The target was the NAC domain of NAC domain-containing protein 26 from Oryza sativa subsp. japonica.

Target sequence: LPPGFRFHPTDEEIITFYLAPKVVDSRGFCVAAIGEVDLNKCEPWDLPGKAKMNGEKEWYFYCQKDRKYPTGMRTNRATEAGYWKATGKDKEIFRNHHMLIGMKKTLVFYKGRAPKGDKTNWVMHEYRLADASPPQPPPPPSSAEPPRQDDWAVCRIFHK

Starting 80-residue minibinder: GEFSQEEARRAAIELKATLKHFHWSPPYQKLYREIKRFVKYMERLLKRGPLTKKEKKELKRVYKRHLRRLKKASKKAAAQ

Predicted complex (target, then binder):
Amino acid sequence: LPPGFRFHPTDEEIITFYLAPKVVDSRGFCVAAIGEVDLNKCEPWDLPGKAKMNGEKEWYFYCQKDRKYPTGMRTNRATEAGYWKATGKDKEIFRNHHMLIGMKKTLVFYKGRAPKGDKTNWVMHEYRLADASPPQPPPPPSSAEPPRQDDWAVCRIFHK
Amino acid sequence: GEFSQEEARRAAIELKATLKHFHWSPPYQKLYREIKRFVKYMERLLKRGPLTKKEKKELKRVYKRHLRRLKKASKKAAAQ
Repeated sequence: LPPGFRFHPTDEEIITFYLAPKVVDSRGFCVAAIGEVDLNKCEPWDLPGKAKMNGEKEWYFYCQKDRKYPTGMRTNRATEAGYWKATGKDKEIFRNHHMLIGMKKTLVFYKGRAPKGDKTNWVMHEYRLADASPPQPPPPPSSAEPPRQDDWAVCRIFHK
Repeated sequence: GEFSQEEARRAAIELKATLKHFHWSPPYQKLYREIKRFVKYMERLLKRGPLTKKEKKELKRVYKRHLRRLKKASKKAAAQ
């Protein structure tokens, strides 16, 4: 279907226009096309109804990763009905063919408990800013509260 | 309500991005042109300096109307 009106930014545009400004100013930055969602509290088949912009084939969300000091940057991917499982290698996203600006991870939803879940046709592309820096140092021991680290992603979800 | 100065600036950036990042076939060209005109109006007011209270209310009302029109257009396109 060549759609007459649909939101479909490129991978580069997702990183530069939608993700980077959200990370810089997460409380002040908002857009009509992309709302926030907690992926642990939503099944993929419910996500089309939660999207800010009503798409026919794909839906976009901001997702904030849990802060995880013990296991690094991994995000809990489970829902009540199943789990999202990464597939393949993360793909690099470049601006002007040379500047690494982000990463794209592909995940597939499985119904049931890992590792025996049943593969579905629900797919997610999870976009993150490029991480070329070394890991951040641990928080100072004298801090009354550990530093908050917000790590946003844009998730494009579709059903094959 | 009404926009703050910062909210109005961000709304203009968002709508400008929408003009670029959506696919706009001929039936949607009137809506495209109306939103583009509104973005230019917002940019002109913001470049002038602080918005008046009346402008803050007007811009938010028109912005919300355009958001509803975008949602309606997206729903109609998805039904086809």

All structures here were computed, so every effect on binding is a prediction and not a measurement.

## Round 1: position 17

The replacement p.Ala17Leu enlarged a residue in the binder's first helix that only grazed target Phe17 and Tyr18. The model predicted greatly improved binding, and this variant became the parent sequence, the basis for further replacements. Leu17 rested against both aromatic rings and reached target Phe29. Its longer side chain probably filled hydrophobic space that alanine had left open.

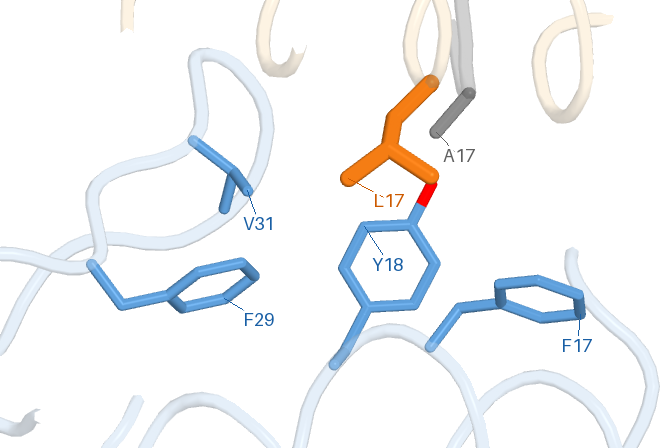
Close-up of p.Ala17Leu, with the old side chain in gray, the new one in orange and target Phe17, Tyr18, Phe29 and Val31 in blue. Dashes in these pictures mark polar contacts in a single prediction; the description keeps to bonds found in a majority of the models.

## Round 2: position 74

In the binder's third helix, p.Ser74Met replaced a serine that touched target Phe5, Met53 and Asn54 and hydrogen-bonded to the Asn54 backbone. Engineered into the parent sequence, it sharply loosened predicted binding and was dropped. Met74 kept the same neighbors but bonded to Asn54 through its own backbone, while binder Arg10 lost its salt bridge to target Asp25. A small hydroxyl-bearing residue may fit here better than a long hydrophobic one.

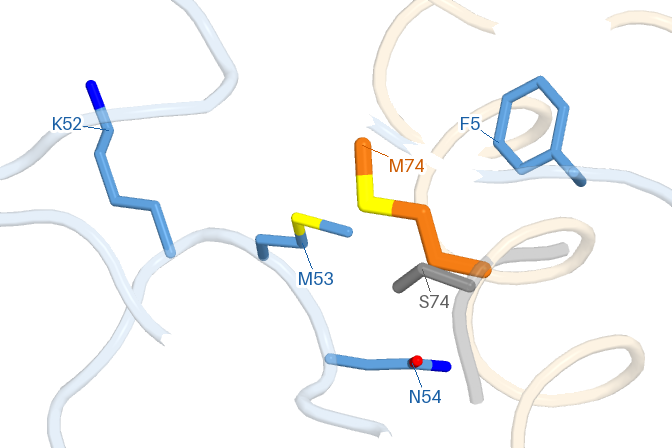
The p.Ser74Met replacement beside target Phe5, Lys52, Met53 and Asn54.

## Round 3: positions 22 and 23

The pair p.Phe22Tyr/p.His23Asp altered the binder's strand. Phe22 lay against target Phe5, Arg6, Phe7, Ala33 and Met53, while His23 contacted target Pro2 and Pro3 and paired backbone to backbone with Arg6. Given both replacements, the binder was expected to bind better, and it became the parent sequence.

Tyr22 kept the same partners, and Asp23 retained the backbone pairing but left the prolines. A negative charge near target Arg6 may have helped, although neither replacement was tested alone.

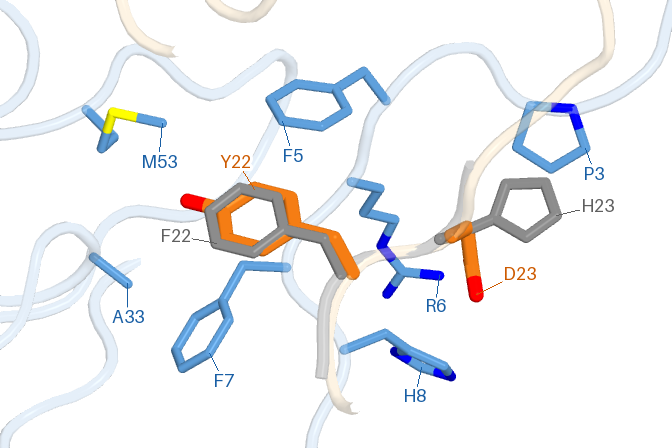
The p.Phe22Tyr/p.His23Asp pair among target residues including Phe5, Arg6, Phe7 and Met53.

## Round 4: position 22

With p.Tyr22Lys, the binder exchanged the ring lying among target Phe5, Arg6, Phe7, Ala33 and Met53 for a flexible, positive side chain. When this replacement was made, computed binding went down steeply, so Tyr22 stayed. The binder could no longer be placed reliably on the target. Lysine was probably a poor match for a largely hydrophobic patch bordered by an arginine.

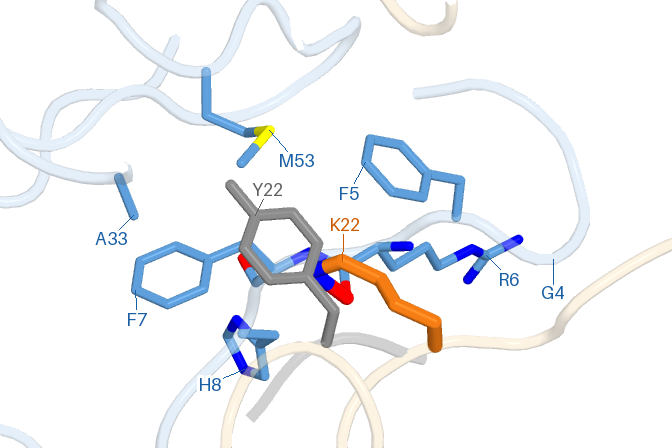
The p.Tyr22Lys replacement with target Phe5, Arg6, Phe7, Ala33 and Met53.

## Round 5: positions 14 and 73

Next came p.Glu14Ile/p.Ala73Met. Binder Glu14 touched target Val31 and Ala32 and hydrogen-bonded to the Ala32 backbone, while binder Ala73 sat against target Phe5. The pair was a large predicted loss for binding and was not kept. No dependable bound arrangement emerged. Isoleucine cannot make a side-chain hydrogen bond and methionine might crowd Phe5, but their effects could not be separated.

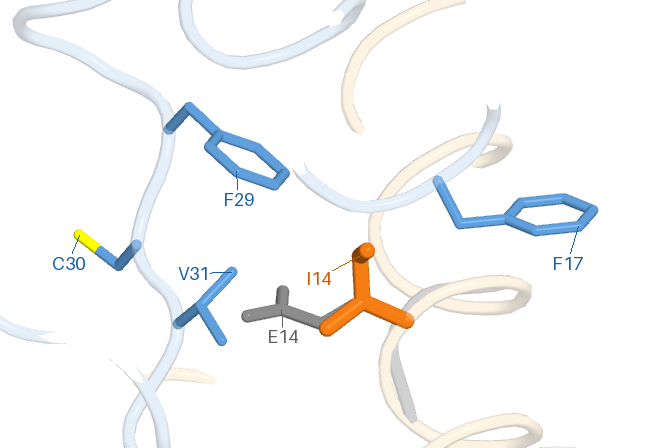
The p.Glu14Ile replacement with target Phe17, Phe29, Cys30 and Val31, the old binder overlaid on the new pose.

## Round 6: position 77

The replacement p.Ala77Trp put a bulky ring in the binder's third helix, where alanine had touched target Phe5. It appeared to impair binding in the model, and the parent sequence stood. Trp77 reached target Pro3 and Gly4 as well as Phe5, but binder Ser74 lost contact with target Met53, and binder Ala78 with target Gly55. The ring may have gained its extra surface by unseating the helix around it.

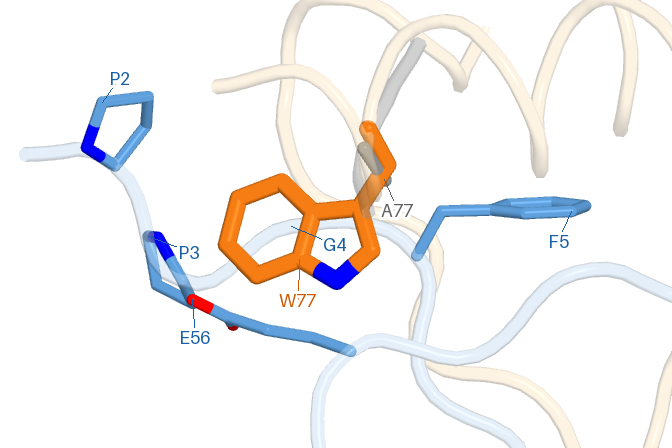
The p.Ala77Trp replacement near target Pro3, Gly4, Phe5 and Glu56.

## Round 7: positions 28 and 78

The pair p.Tyr28Val/p.Ala78His changed the binder's second and third helices. Tyr28 had leaned on target Gly4 and Phe5, and Ala78 on target Asn54 and Gly55. The model returned severely impaired binding, and neither replacement was carried forward. The complex was too uncertain to read contacts from. Valine may have been too short to reach Phe5, histidine too large for the neighboring target loop, or both.

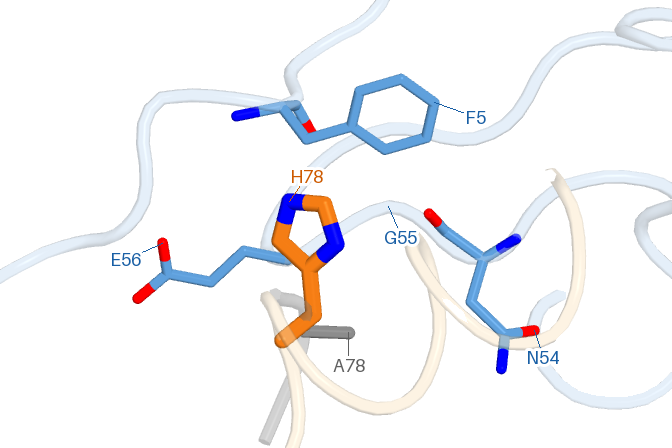
The p.Ala78His replacement with target Phe5, Asn54, Gly55 and Glu56.

## Round 8: position 73

In p.Ala73Lys, a long, charged side chain replaced the binder methyl group resting on target Phe5. Introduced into the parent sequence, it greatly weakened modeled binding and was discarded. Lys73 only brushed Phe5, and binder Ser25 lost its contact and hydrogen bonds with target Gly4. Lysine's size or charge probably disturbed the way the binder enclosed this stretch of the target.

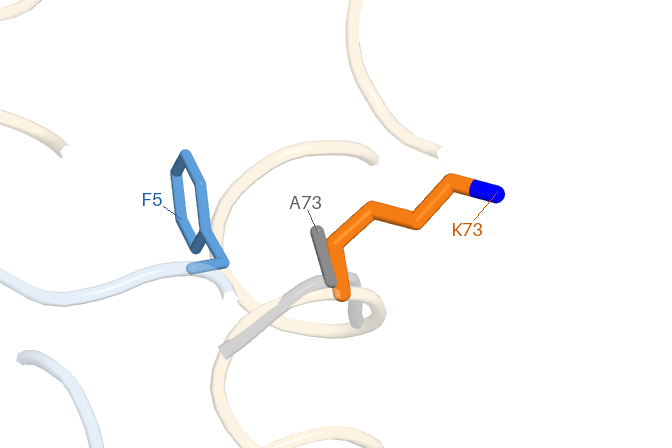
The p.Ala73Lys replacement beside target Phe5.

## Round 9: position 14

The replacement p.Glu14Leu put a hydrophobic side chain where the binder's glutamate had met target Val31 and bonded to the Ala32 backbone. Given leucine, the binder was predicted to bind far worse, so Glu14 remained. The model found no convincing placement for it. As with isoleucine earlier, the side-chain hydrogen bond was impossible, suggesting that this position needed a polar group despite its nonpolar neighbors.

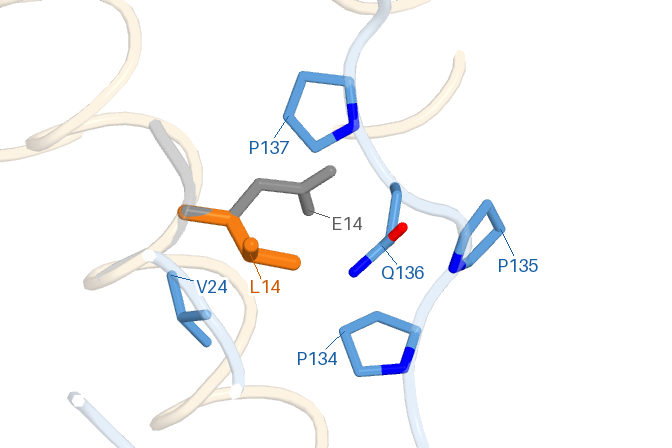
The p.Glu14Leu replacement with target Val24 and Pro134 through Pro137, the old binder overlaid on the new pose.

## Round 10: positions 21 and 73

This round combined p.His21Val/p.Ala73Tyr. Binder His21 nestled among target Phe7, Pro9, Glu13, Phe17 and Tyr18, hydrogen-bonding to Tyr18 and pairing backbones with His8. Binder Ala73 touched target Phe5. With both replacements made, predicted binding fell sharply, and the parent sequence was retained. The binding geometry was unresolved. Either the loss of histidine's polar ring or added bulk beside Phe5 could have been responsible.

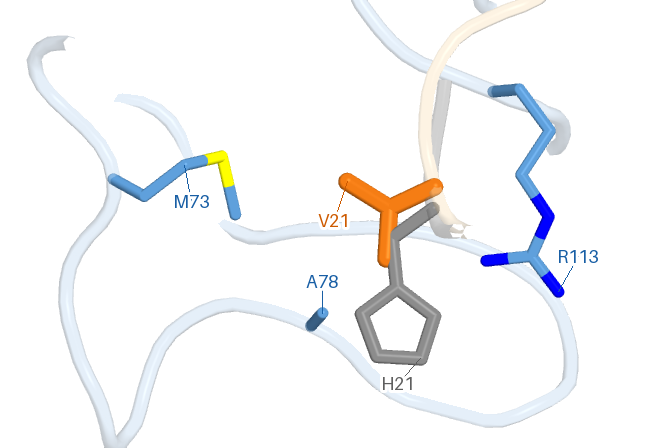
The p.His21Val replacement with target Met73, Ala78 and Arg113, the old binder overlaid on the new pose.

## Round 11: position 21

On its own, p.His21Asn exchanged the same binder histidine, with its aromatic neighbors and bond to target Tyr18, for a smaller amide. This was a major loss for computed binding and was set aside. No trustworthy complex was obtained. Since asparagine can also form hydrogen bonds, polarity alone seemed insufficient, and the ring's shape and reach probably mattered.

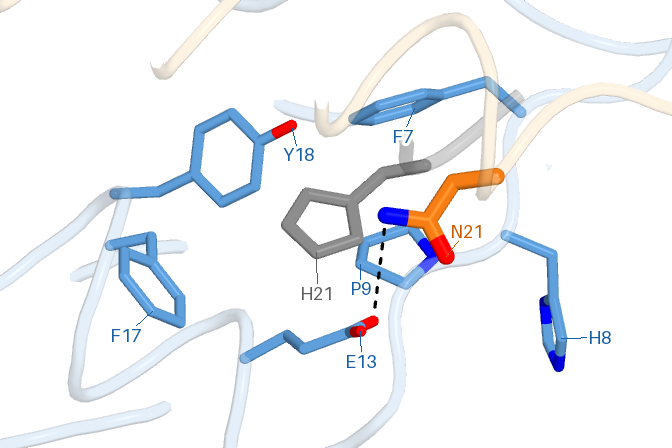
The p.His21Asn replacement among target Phe7, His8, Pro9, Glu13, Phe17 and Tyr18.

## Round 12: positions 17 and 22

The pair p.Leu17Tyr/p.Tyr22Trp enlarged binder Leu17, which met target Phe17, Tyr18 and Phe29, and binder Tyr22, which covered the patch around target Phe5, Phe7 and Met53. It appeared to damage predicted binding badly and was not adopted. The binder's position became uncertain. One or both sites may have lacked room for a larger side chain.

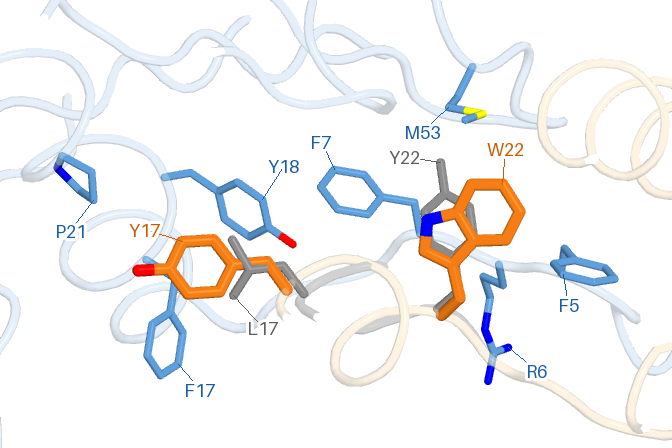
The p.Leu17Tyr/p.Tyr22Trp pair with target residues including Phe5, Phe7, Phe17, Tyr18 and Met53.

## Round 13: position 14

The replacement p.Glu14Asp shortened the binder's acidic side chain that touched target Val31 and Ala32 and bonded to the Ala32 backbone. The model indicated improved binding, and the variant became the parent sequence. Asp14 made the same contacts, so these did not explain the gain. A shorter side chain might hold that hydrogen bond while giving up less flexibility.

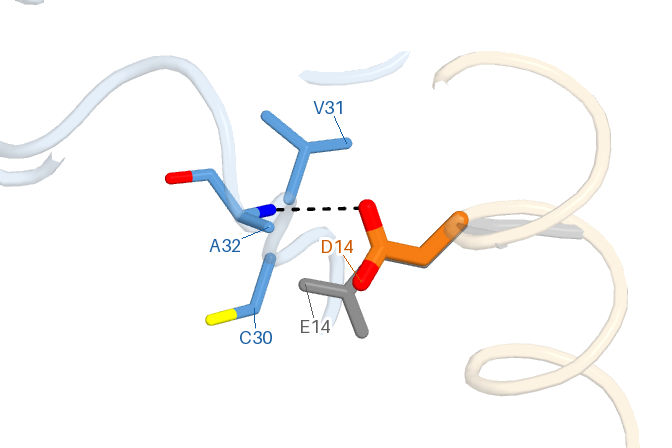
The p.Glu14Asp replacement beside target Cys30, Val31 and Ala32.

## Round 14: position 10

In the binder's first helix, p.Arg10Gln replaced an arginine that formed a salt bridge with target Asp25 and a hydrogen bond to the Gly28 backbone. Built into the parent sequence, it left predicted binding about the same, and Arg10 was kept. Gln10 lay along target Gly28, Phe29 and Cys30 and bonded to the Cys30 backbone. These contacts may have offset the missing salt bridge.

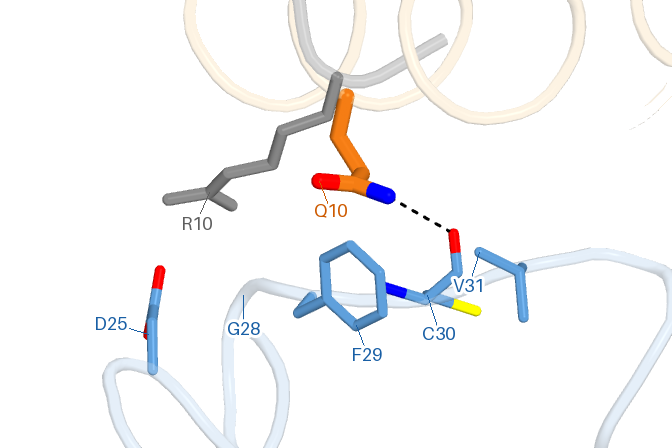
The p.Arg10Gln replacement near target Asp25, Gly28, Phe29 and Cys30.

## Round 15: position 17

With p.Leu17Ile, the binder residue against target Phe17 and Tyr18 changed shape but not size. Given isoleucine, the binder was expected to bind much worse, and leucine stayed. The model could not settle on a credible complex. Isoleucine branches closer to the backbone and favors helices less, so it may have fitted poorly against the rings or strained the helix.

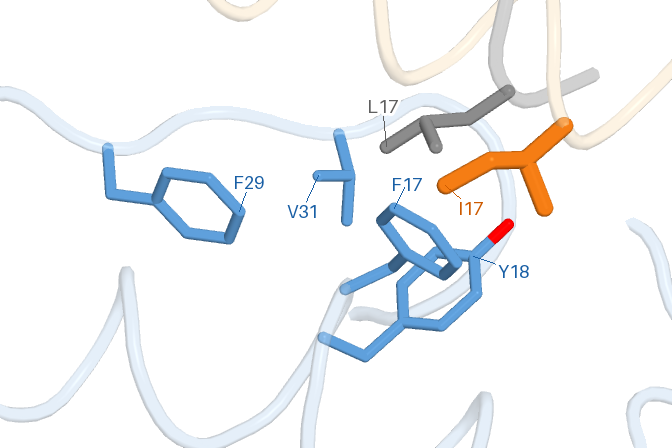
The p.Leu17Ile replacement with target Phe17, Tyr18, Phe29 and Val31.

## What the predictions favored

The best design carried p.Glu14Asp/p.Ala17Leu/p.Phe22Tyr/p.His23Asp. It was predicted to bind far better than the starting design, through a confidently modeled interface.

Final sequence: GEFSQEEARRAAIDLKLTLKHYDWSPPYQKLYREIKRFVKYMERLLKRGPLTKKEKKELKRVYKRHLRRLKKASKKAAAQ

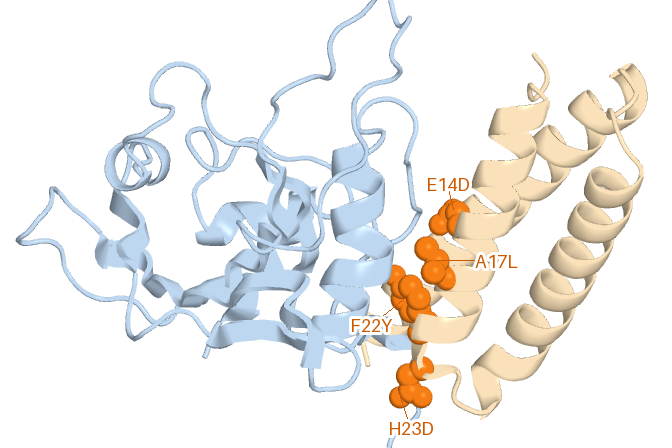
The whole final complex, with the target in pale blue, the binder in pale orange and side chains that differ from the start as orange spheres.

In the binder's first helix, the predictions favored Leu17 and His21 against target Phe17 and Tyr18, and an acidic residue at position 14, preferably aspartate, bonded to the target's Ala32 backbone. Position 10 accepted either arginine or glutamine.

On the binder's strand, they favored phenylalanine or tyrosine at position 22, over target Phe5, Phe7 and Met53. The best combination was Tyr22 with Asp23, which in the final model formed both a backbone pairing and a salt bridge with target Arg6. Binder Ser25 held target Gly4, while binder Trp24, Tyr28 and Leu70 surrounded target Phe5 together with the small Ala73, Ser74 and Ala77.

The predictions argued against bulk at those small positions, lysine at 22 and a hydrophobic residue at 14. Even the close substitutes Ile17 and Asn21 fared poorly, suggesting that the target's aromatic surface demanded the proper side-chain shape as well as suitable chemistry.